The target is a glutaredoxin domain-containing protein from unclassified Gammaproteobacteria, possibly a single domain of it: MSLKRKLKRVKKVTKKQNSSLIYTVYSKKNCSFCDRAITLLEDLNHQVIVKKIDEDIAHFTEMREKAPAMRTMPVIFENNDLIGGYSDLINSLEHE

The starting binder is a 121-residue nanobody: EVQLVESGGGLVQPGGSLRLSCAASGSIVRISTKAWYRQAPGKGRELVAGIDFFGDITYADSVKGRFTISRDNAKNTLYLQMNSLRPEDTAVYYCAFDIFGGRFSDEADYWGQGTLVTVSS

A model of the two together, with the target as the first chain:
């Protein structure tokens, strides 16, 4: 990782820590990537709201309305903006 | 509660046909990816056929053209029509449901008890 990429990543992380970011993770049982996403965001001290679609069908309906193009779990939002799945979260955190 | 009950297994000669059924209960089944898996003696469990939440169908290469998966959403029932059966199709067949976003993985959320299919002369 070049110095320029490290500086960009540090600035991205600092910018997010200076705002009131809320992540929403739509999750379900038997979903290791859901668990990894939640753990990562919590380890970074972000505020995380978990909505389990297997526990409440209203969470499923909400998820489908907000992210109709997503075909896999997890489905992750940063505030009201769709991040995508686990791989998209990793990319977002690395490339602000 | 989700319960899956398979039926329709049995003994059949090579070239014969069987139709497996999987009766499902519970409201969450409507949002599930649905599949048939099989496990032969001494082997791992493998996908046979599946229908995802969006209606897309997948078959294992070994059964394409011989097996047909279908569903009756009104009856919450999944079917597998097995034609031109071969001795290598001998296995315990399981239906499995995975709540939304699941790929056809062997870690599905709900499994039936299995029904034995034996293809032998």
């Amino acid at each position: 990782m070049s110095l320029k990429r490290k500086l960009k990543r540090v600035k991205k992380v600092t910018k997010k820590q200076n705002s009131s970011l809320i992540y929403t993770v739509y999750s379900k049982k038997n979903c290791s990537f859901c668990d990894r996403a939640i753990t990562l965001l919590e380890d970074l001290n972000h505020q995380v709201i978990v909505k389990k679609i297997d526990e409440d069908i209203a969470h499923f309906t909400e998820m489908r309305e907000k992210a109709p193009a997503m075909r896999t779990m997890p489905v992750i939002f940063e505030n009201n903006d769709l991040i995508g799945g686990y791989s998209d979260l990793i990319n977002s955190l690395e490339h602000e | 509660e989700v319960q899956l009950v398979e039926s329709g297994g049995g003994l059949v000669q090579p070239g014969g046909s069987l139709r497996l059924s999987c009766a499902a209960s519970g409201s969450i089944v409507r949002i599930s990816t649905k599949a048939w898996y099989r496990q032969a003696p001494g082997k791992g469990r493998e996908l046979v056929a599946g229908i995802d939440f969006f209606g897309d169908i997948t078959y294992a290469d070994s059964v394409k053209g011989r097996f047909t998966i279908s569903r009756d959403n009104a009856k919450n029932t999944l079917y597998l029509q097995m034609n031109s059966l071969r001795p290598e199709d001998t296995a315990v067949y399981y239906c499995a449901f995975d709540i939304f976003g699941g790929r056809f993985s062997d870690e599905a959320d709900y499994w039936g008890q299995g029904t034995l299919v034996t293809v032998s002369s």

Numbering runs sequentially along each chain and follows no antibody scheme. All structures and binding effects here are predictions, not measurements, and may be mistaken.

The site combines the target's helical residues Ile57, Phe60, Met63 and Arg64 with its loop residues Lys28 to Asn30, Ile53, Asp54 and Met70 to Met73. The binder meets it through Ile31 in CDR1, through Asp52, Phe53, Phe54 and Asp56 in CDR2, and through Asp98, Ile99, Phe100, Asp109 and Tyr110 in CDR3. Each design is built on and compared with the current lead, initially the starting binder.

## Design 1: position 100

With histidine in place of Phe100, the binder is predicted to hold the target far more loosely. The phenylalanine lies against the target's Ile53, Phe60, Met63, Arg64, Arg71 and Met73, whereas the variant cannot be placed reliably. A smaller, more polar ring probably suits this largely hydrophobic patch poorly, and Phe100 is retained.

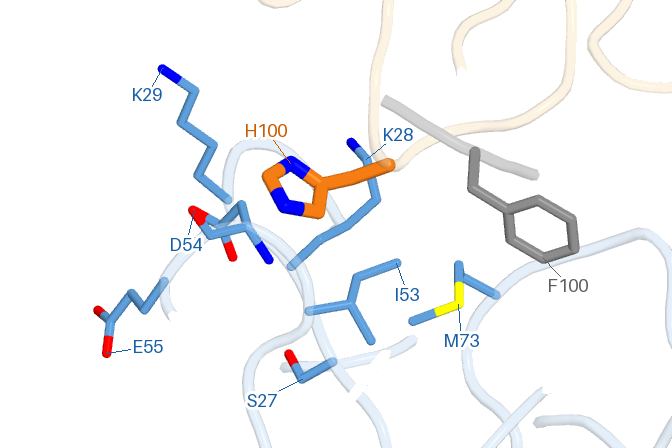
Histidine (orange) in place of Phe100 (gray), overlaid on the earlier pose, with target residues including Lys28, Ile53 and Met73 in blue. Here and below, any dashes link polar atoms that lie close in one sampled model; only those that persist from model to model count as bonds in the text.

## Design 2: positions 56 and 99

The design with glutamate in place of Asp56 and phenylalanine in place of Ile99 is expected to engage the target less strongly than the current lead. Asp56 forms a salt bridge with target Arg71, and Ile99 rests against target Lys28, Ile53 and Asp54; the new contacts are uncertain. Both substitutions preserve chemical character but add size, so either may fit poorly. Neither is kept.

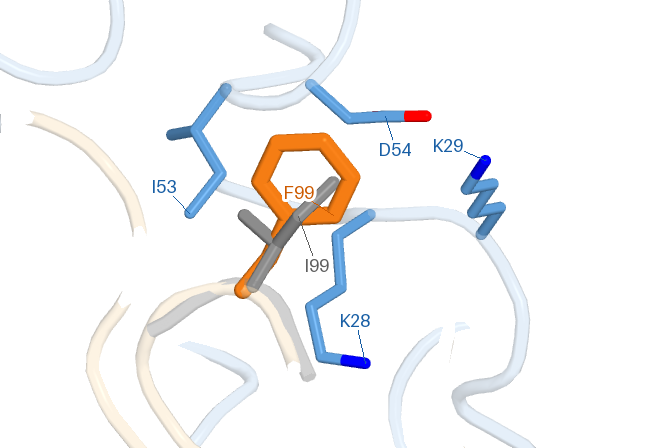
Phenylalanine in place of Ile99, with target Lys28, Lys29, Ile53 and Asp54.

## Design 3: position 100

Much weaker binding is computed for glutamine in place of Phe100. No dependable binding arrangement emerges, and the substitution is dropped. A flexible, polar amide presumably cannot replace the broad nonpolar face that phenylalanine offers target Phe60, Met63 and Met73.

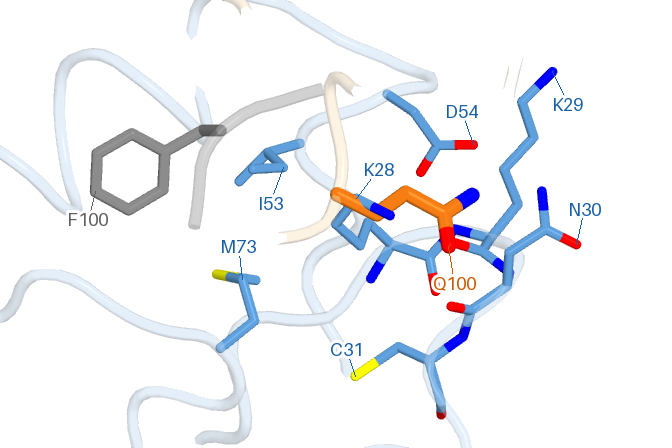
Glutamine in place of Phe100, overlaid on the earlier pose, with target residues including Lys28, Ile53 and Met73.

## Design 4: position 99

Predicted binding with glutamine in place of Ile99 worsens sharply. The variant's position on the target is unresolved, and isoleucine stays. Although its target neighbours Lys28 and Asp54 are charged, the result suggests that nonpolar packing against their carbon atoms and target Ile53 matters more here than hydrogen-bonding capacity.

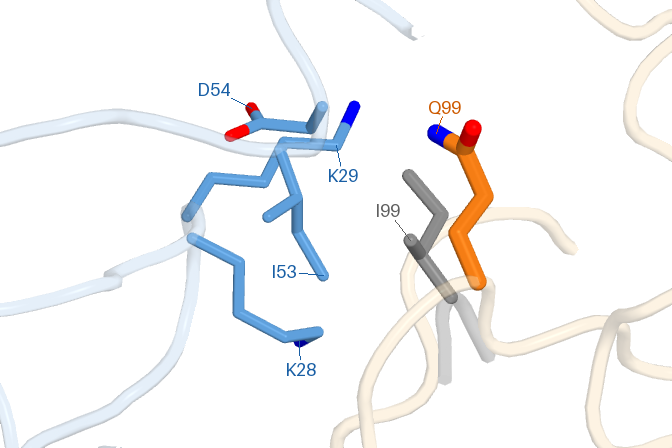
Glutamine in place of Ile99, overlaid on the earlier pose, with target Lys28, Lys29, Ile53 and Asp54.

## Design 5: positions 100 and 110

With proline in place of Phe100 and phenylalanine in place of Tyr110, modelled affinity is far lower. In the current lead, Tyr110 both leans on target Lys29 and hydrogen-bonds to it. Phenylalanine lacks its hydroxyl, while proline removes the aromatic ring at position 100 and constrains the backbone. The variant gives no reliable complex, the two effects cannot be separated, and both substitutions are discarded.

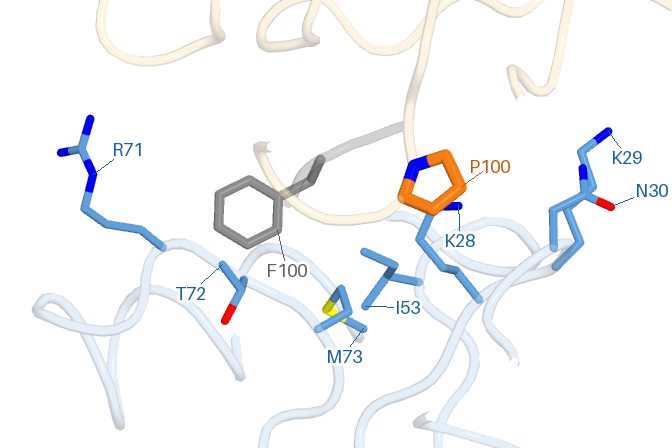
Proline in place of Phe100, overlaid on the earlier pose, with target residues including Ile53, Arg71 and Met73.

## Design 6: positions 54 and 110

Asparagine in place of Phe54, together with glutamate in place of Tyr110, greatly reduces predicted binding. Phe54 lies along target Arg64 and Arg71, and Tyr110 along target Lys29. Aromatic rings pair well with such long cationic side chains, so losing either could explain the decline, although the new contacts cannot be assigned. The current lead stands.

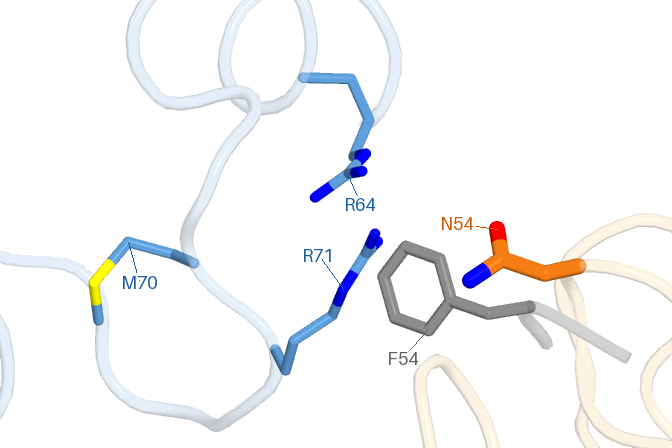
Asparagine in place of Phe54, with target Arg64, Met70 and Arg71.

## Design 7: positions 100 and 101

With glutamate in place of Phe100 and tyrosine in place of Gly101, the binder is predicted to bind far more loosely. Gly101 only grazes target Arg71, Thr72 and Met73, and the variant has no well-defined placement. Tyrosine may crowd that loop, or glutamate may be unfavourable in the hydrophobic patch. Neither is carried forward.

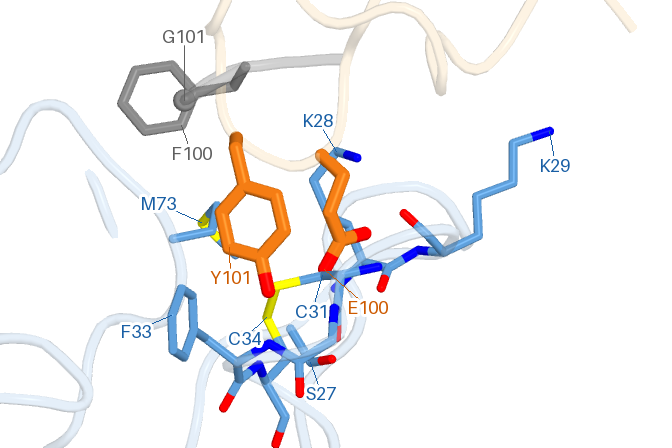
Glutamate and tyrosine in place of Phe100 and Gly101, overlaid on the earlier pose, with target residues including Lys28, Phe33 and Met73.

## Design 8: positions 28 and 102

The design with leucine in place of Ile28 and alanine in place of Gly102 is expected to engage the target more strongly than the current lead. In CDR1, Ile28 only skims target Ile53, Asp54 and Ile57, whereas leucine settles against Asp54. In CDR3, Gly102 has no persistent contact, and alanine just reaches target Arg71. Leucine's different branching may improve the fit, and alanine may stiffen its loop, but their contributions are not separated. This design becomes the current lead.

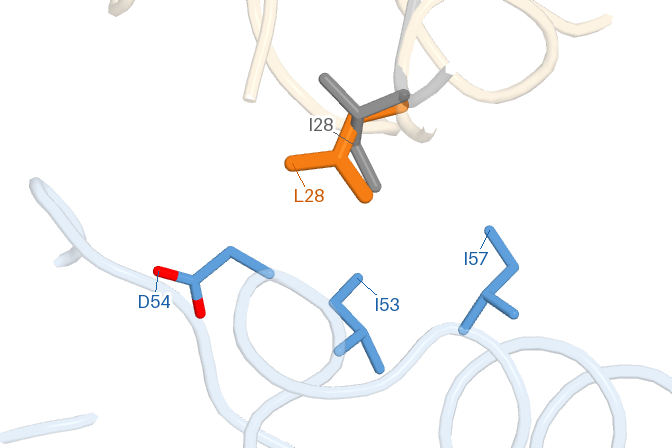
Leucine in place of Ile28, with target Ile53, Asp54 and Ile57.

## Design 9: position 58

Essentially unaltered binding is computed for lysine in place of Thr58. Neither side chain at this CDR2 position keeps contact with the target, which probably explains why the added charge is tolerated. The current lead retains threonine.

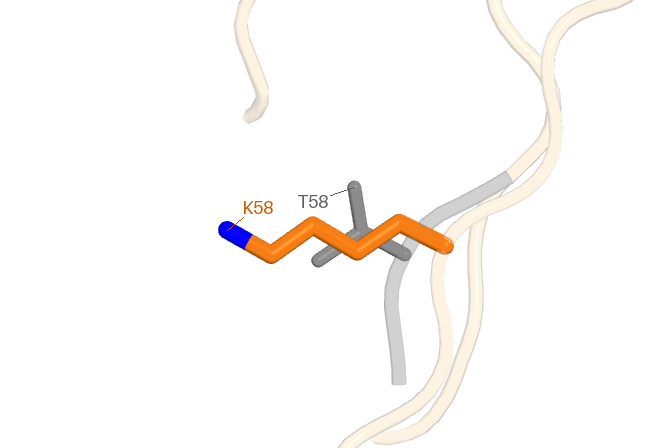
Lysine in place of Thr58, with no target residue close enough to be drawn.

## Design 10: position 28

Predicted binding with histidine in place of Leu28 worsens. Histidine preserves the packing against target Asp54 and adds a hydrogen bond to the backbone of target Ile53, so the contacts alone do not explain the loss. The new bond may fail to repay the cost of stripping water from a polar ring. Leucine stays.

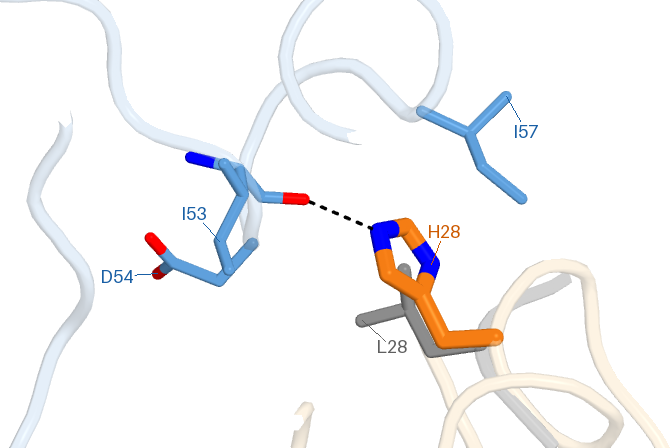
Histidine in place of Leu28, with target Ile53, Asp54 and Ile57.

## Design 11: position 100

With glutamate in place of Phe100, this time alone, modelled affinity is far lower. In the current lead the ring contacts target Phe60, Met63, Arg64, Arg71, Thr72 and Met73; the variant yields no trustworthy arrangement and is set aside. The nearby arginines might seem to invite an acid, but any attraction apparently falls well short of replacing the nonpolar packing.

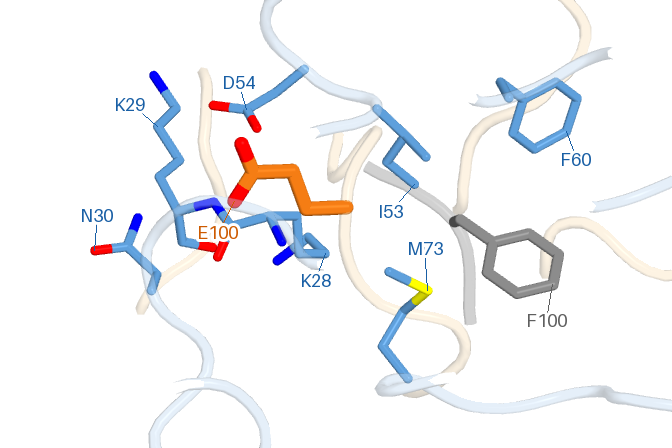
Glutamate in place of Phe100, overlaid on the earlier pose, with target residues including Ile53, Phe60 and Met73.

## Design 12: position 31

Leucine in place of Ile31 greatly reduces predicted binding. Isoleucine sits against Ile57 and Phe60 on the target's helix, while the leucine variant cannot be positioned with confidence. Because the two residues are isomers, the loss points to shape or backbone preference more than hydrophobicity. Ile31 is retained.

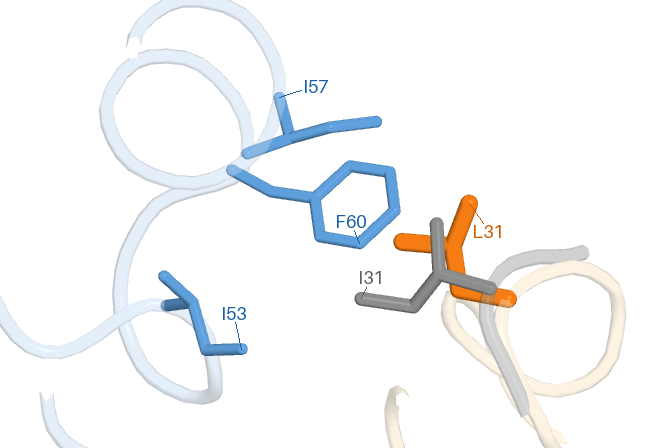
Leucine in place of Ile31, with target Ile53, Ile57 and Phe60.

## Design 13: position 104

With tyrosine in place of Phe104, the binder is predicted to hold the target more tightly. Neither residue makes lasting contact with the target, so the contacts offer no explanation. An indirect effect of the hydroxyl on CDR3 conformation is possible. Tyr104 joins Leu28 and Ala102 in the current lead.

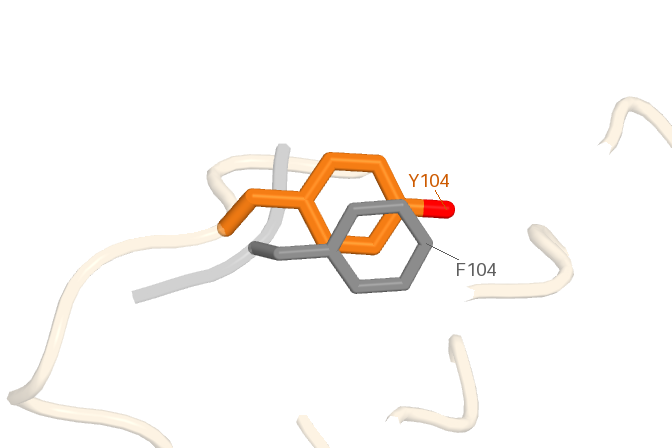
Tyrosine in place of Phe104, with no target residue close enough to be drawn.

## Design 14: positions 56 and 100

The design with asparagine in place of Asp56 and leucine in place of Phe100 is expected to engage the target far less strongly than the current lead. Its binding geometry is uncertain. Asparagine lacks the charge for the salt bridge to target Arg71, and leucine, though hydrophobic, offers less surface than the ring. Either could be responsible, and neither is kept.

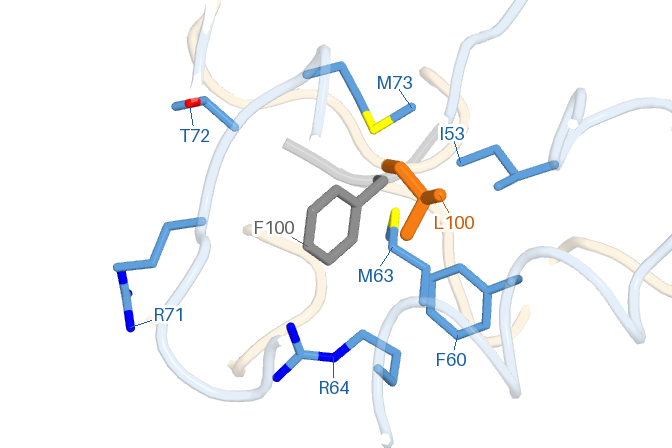
Leucine in place of Phe100, overlaid on the earlier pose, with target residues including Phe60, Met63, Arg71 and Met73.

## Design 15: position 28

Much weaker binding is computed for aspartate in place of Leu28. The packing against target Asp54 disappears, plausibly because the two acids repel. Other CDR1 contacts also shift: binder Arg30 gains hydrogen bonds to the backbone of target Ile53 and Asp54 and rests on Phe60, while binder Ile31 leaves target Ile57 and Phe60. The gains apparently do not compensate. As with histidine, a polar residue fares worse here than leucine, which is retained.

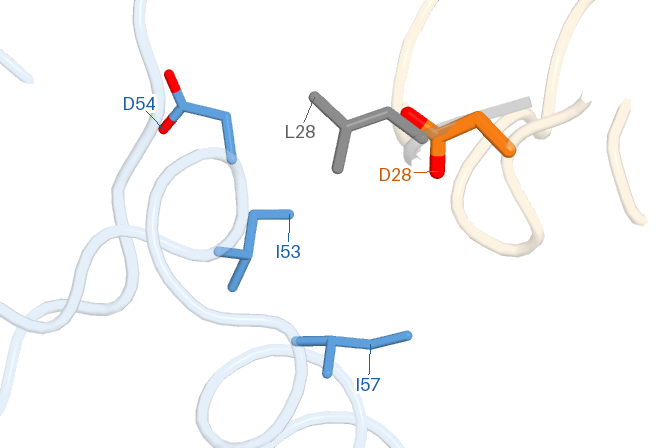
Aspartate in place of Leu28, with target Ile53, Asp54 and Ile57.

## Design 16: positions 103 and 107

Predicted binding with aspartate in place of Arg103 and asparagine in place of Glu107 improves. In CDR3, Arg103 hydrogen-bonds to the backbone of target Asn30 but brings a positive charge close to target Lys28; aspartate makes no sustained contact. Asn107 lightly brushes target Asn30, where Glu107 has no regular partner. Relief of repulsion may outweigh the lost hydrogen bond, although neither substitution is tested alone. Both enter the current lead.

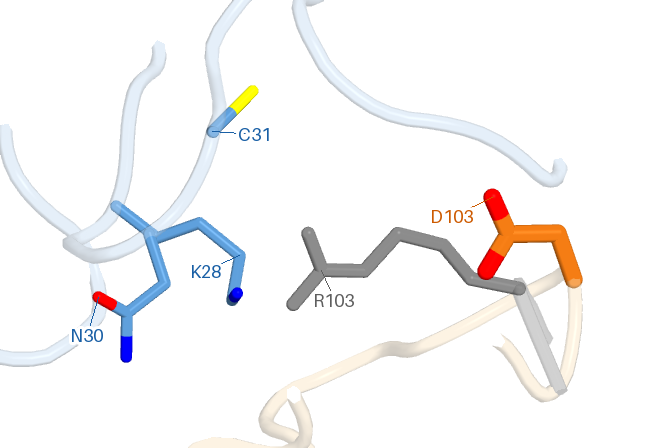
Aspartate in place of Arg103, with target Lys28, Asn30 and Cys31.

## Design 17: positions 30 and 54

With tryptophan in place of Arg30 and glutamate in place of Phe54, modelled affinity is far lower. Tryptophan covers target Ile57 and Phe60, which Arg30 only grazes, and glutamate replaces ring packing with salt bridges to target Arg64 and Arg71. Binder Phe100 also gains contact with target Ile53. However, binder Ile31 loses target Ile57, binder Phe53 loses target Phe60, and binder Asp56 loses its bridge to Arg71. The new side chains seem to compete with established ones for the same partners, and the pair is dropped.

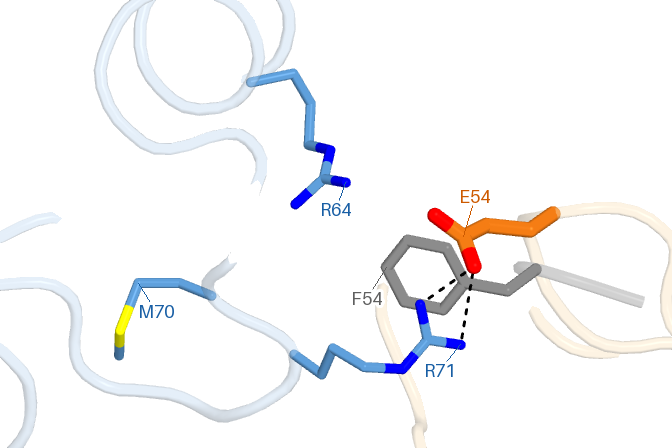
Glutamate in place of Phe54, with target Arg64, Met70 and Arg71.

## Design 18: positions 56 and 99

Proline in place of Asp56, together with glutamate in place of Ile99, greatly reduces predicted binding. No clear complex emerges. Proline cannot form the salt bridge to target Arg71, and glutamate would put an acid beside target Ile53 and Asp54. The latter fits the result for glutamine at position 99, but either substitution may contribute. Neither is adopted.

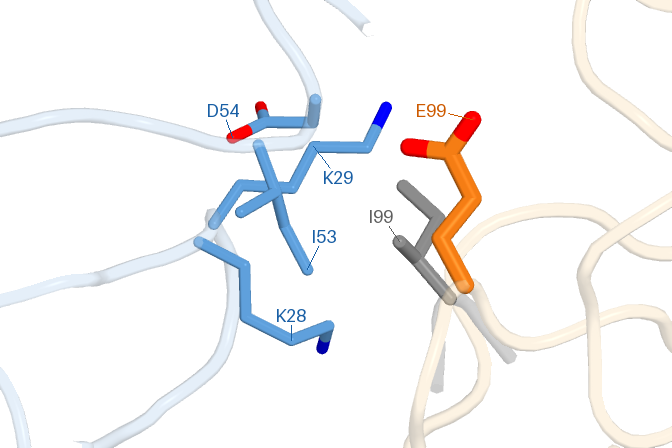
Glutamate in place of Ile99, overlaid on the earlier pose, with target Lys28, Lys29, Ile53 and Asp54.

## Design 19: positions 53 and 109

With leucine in place of Phe53 and arginine in place of Asp109, the binder is predicted to bind far more loosely. Phe53 rests on target Phe60, while Asp109 forms a salt bridge with target Lys28, lies against Lys29 and hydrogen-bonds to Asn30. The variant's contacts are undetermined, but arginine probably repels those lysines, and leucine gives up a ring-to-ring contact. The current lead is unchanged.

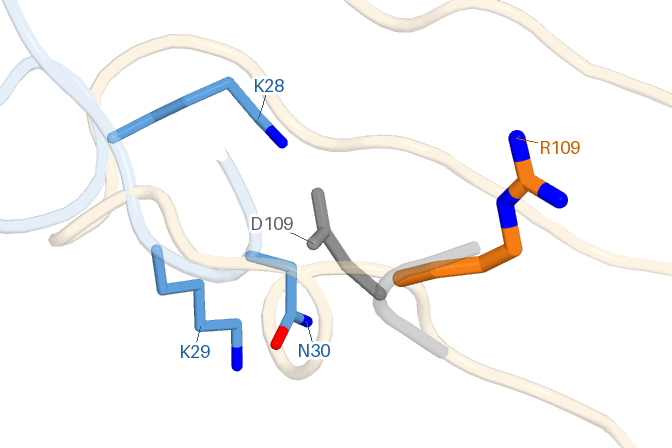
Arginine in place of Asp109, overlaid on the earlier pose, with target Lys28, Lys29 and Asn30.

## Final design and target preferences

Design 16 is the best overall, with predicted binding far stronger than that of the starting binder. It carries Leu28, Ala102, Asp103, Tyr104 and Asn107, and its interface is modelled with confidence.

Its sequence is: EVQLVESGGGLVQPGGSLRLSCAASGSLVRISTKAWYRQAPGKGRELVAGIDFFGDITYADSVKGRFTISRDNAKNTLYLQMNSLRPEDTAVYYCAFDIFGADYSDNADYWGQGTLVTVSS

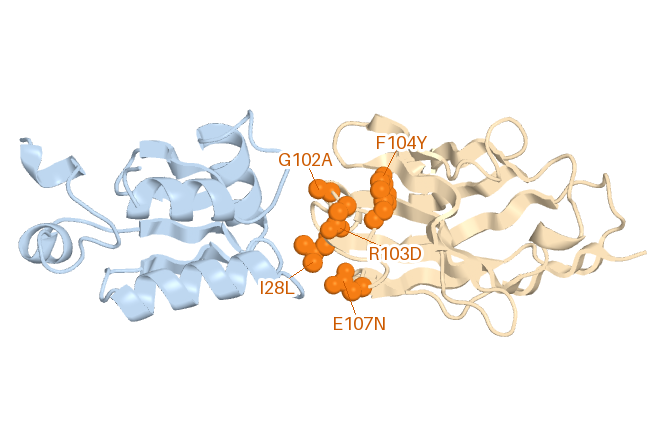
The final complex, with the target in pale blue, the binder in pale orange and the side chains that differ from the start as orange spheres.

The predictions favour a binder with a closely fitted hydrophobic centre. Single substitutions give the clearest support to Phe100 against the target's Phe60, Met63 and Met73 patch, Ile99 beside target Ile53, and Ile31 on target Ile57 and Phe60. The binder's aromatic Phe53, Phe54 and Tyr110 extend this packing, although they are changed only in paired substitutions.

Around that centre, the favoured designs match the target's basic residues with acids: binder Asp52 and Asp56 at target Arg71, and binder Asp98 and Asp109 at target Lys28, none of them tested individually. The predicted gains arise at the periphery, from Leu28 with Ala102, from Tyr104, and from Asp103 with Asn107.

The predictions argue against polar or charged side chains at binder positions 28, 99 and 100, and against even a change of branching at position 31. More tentatively, they disfavour positive charge near target Lys28 and new contacts that displace existing ones.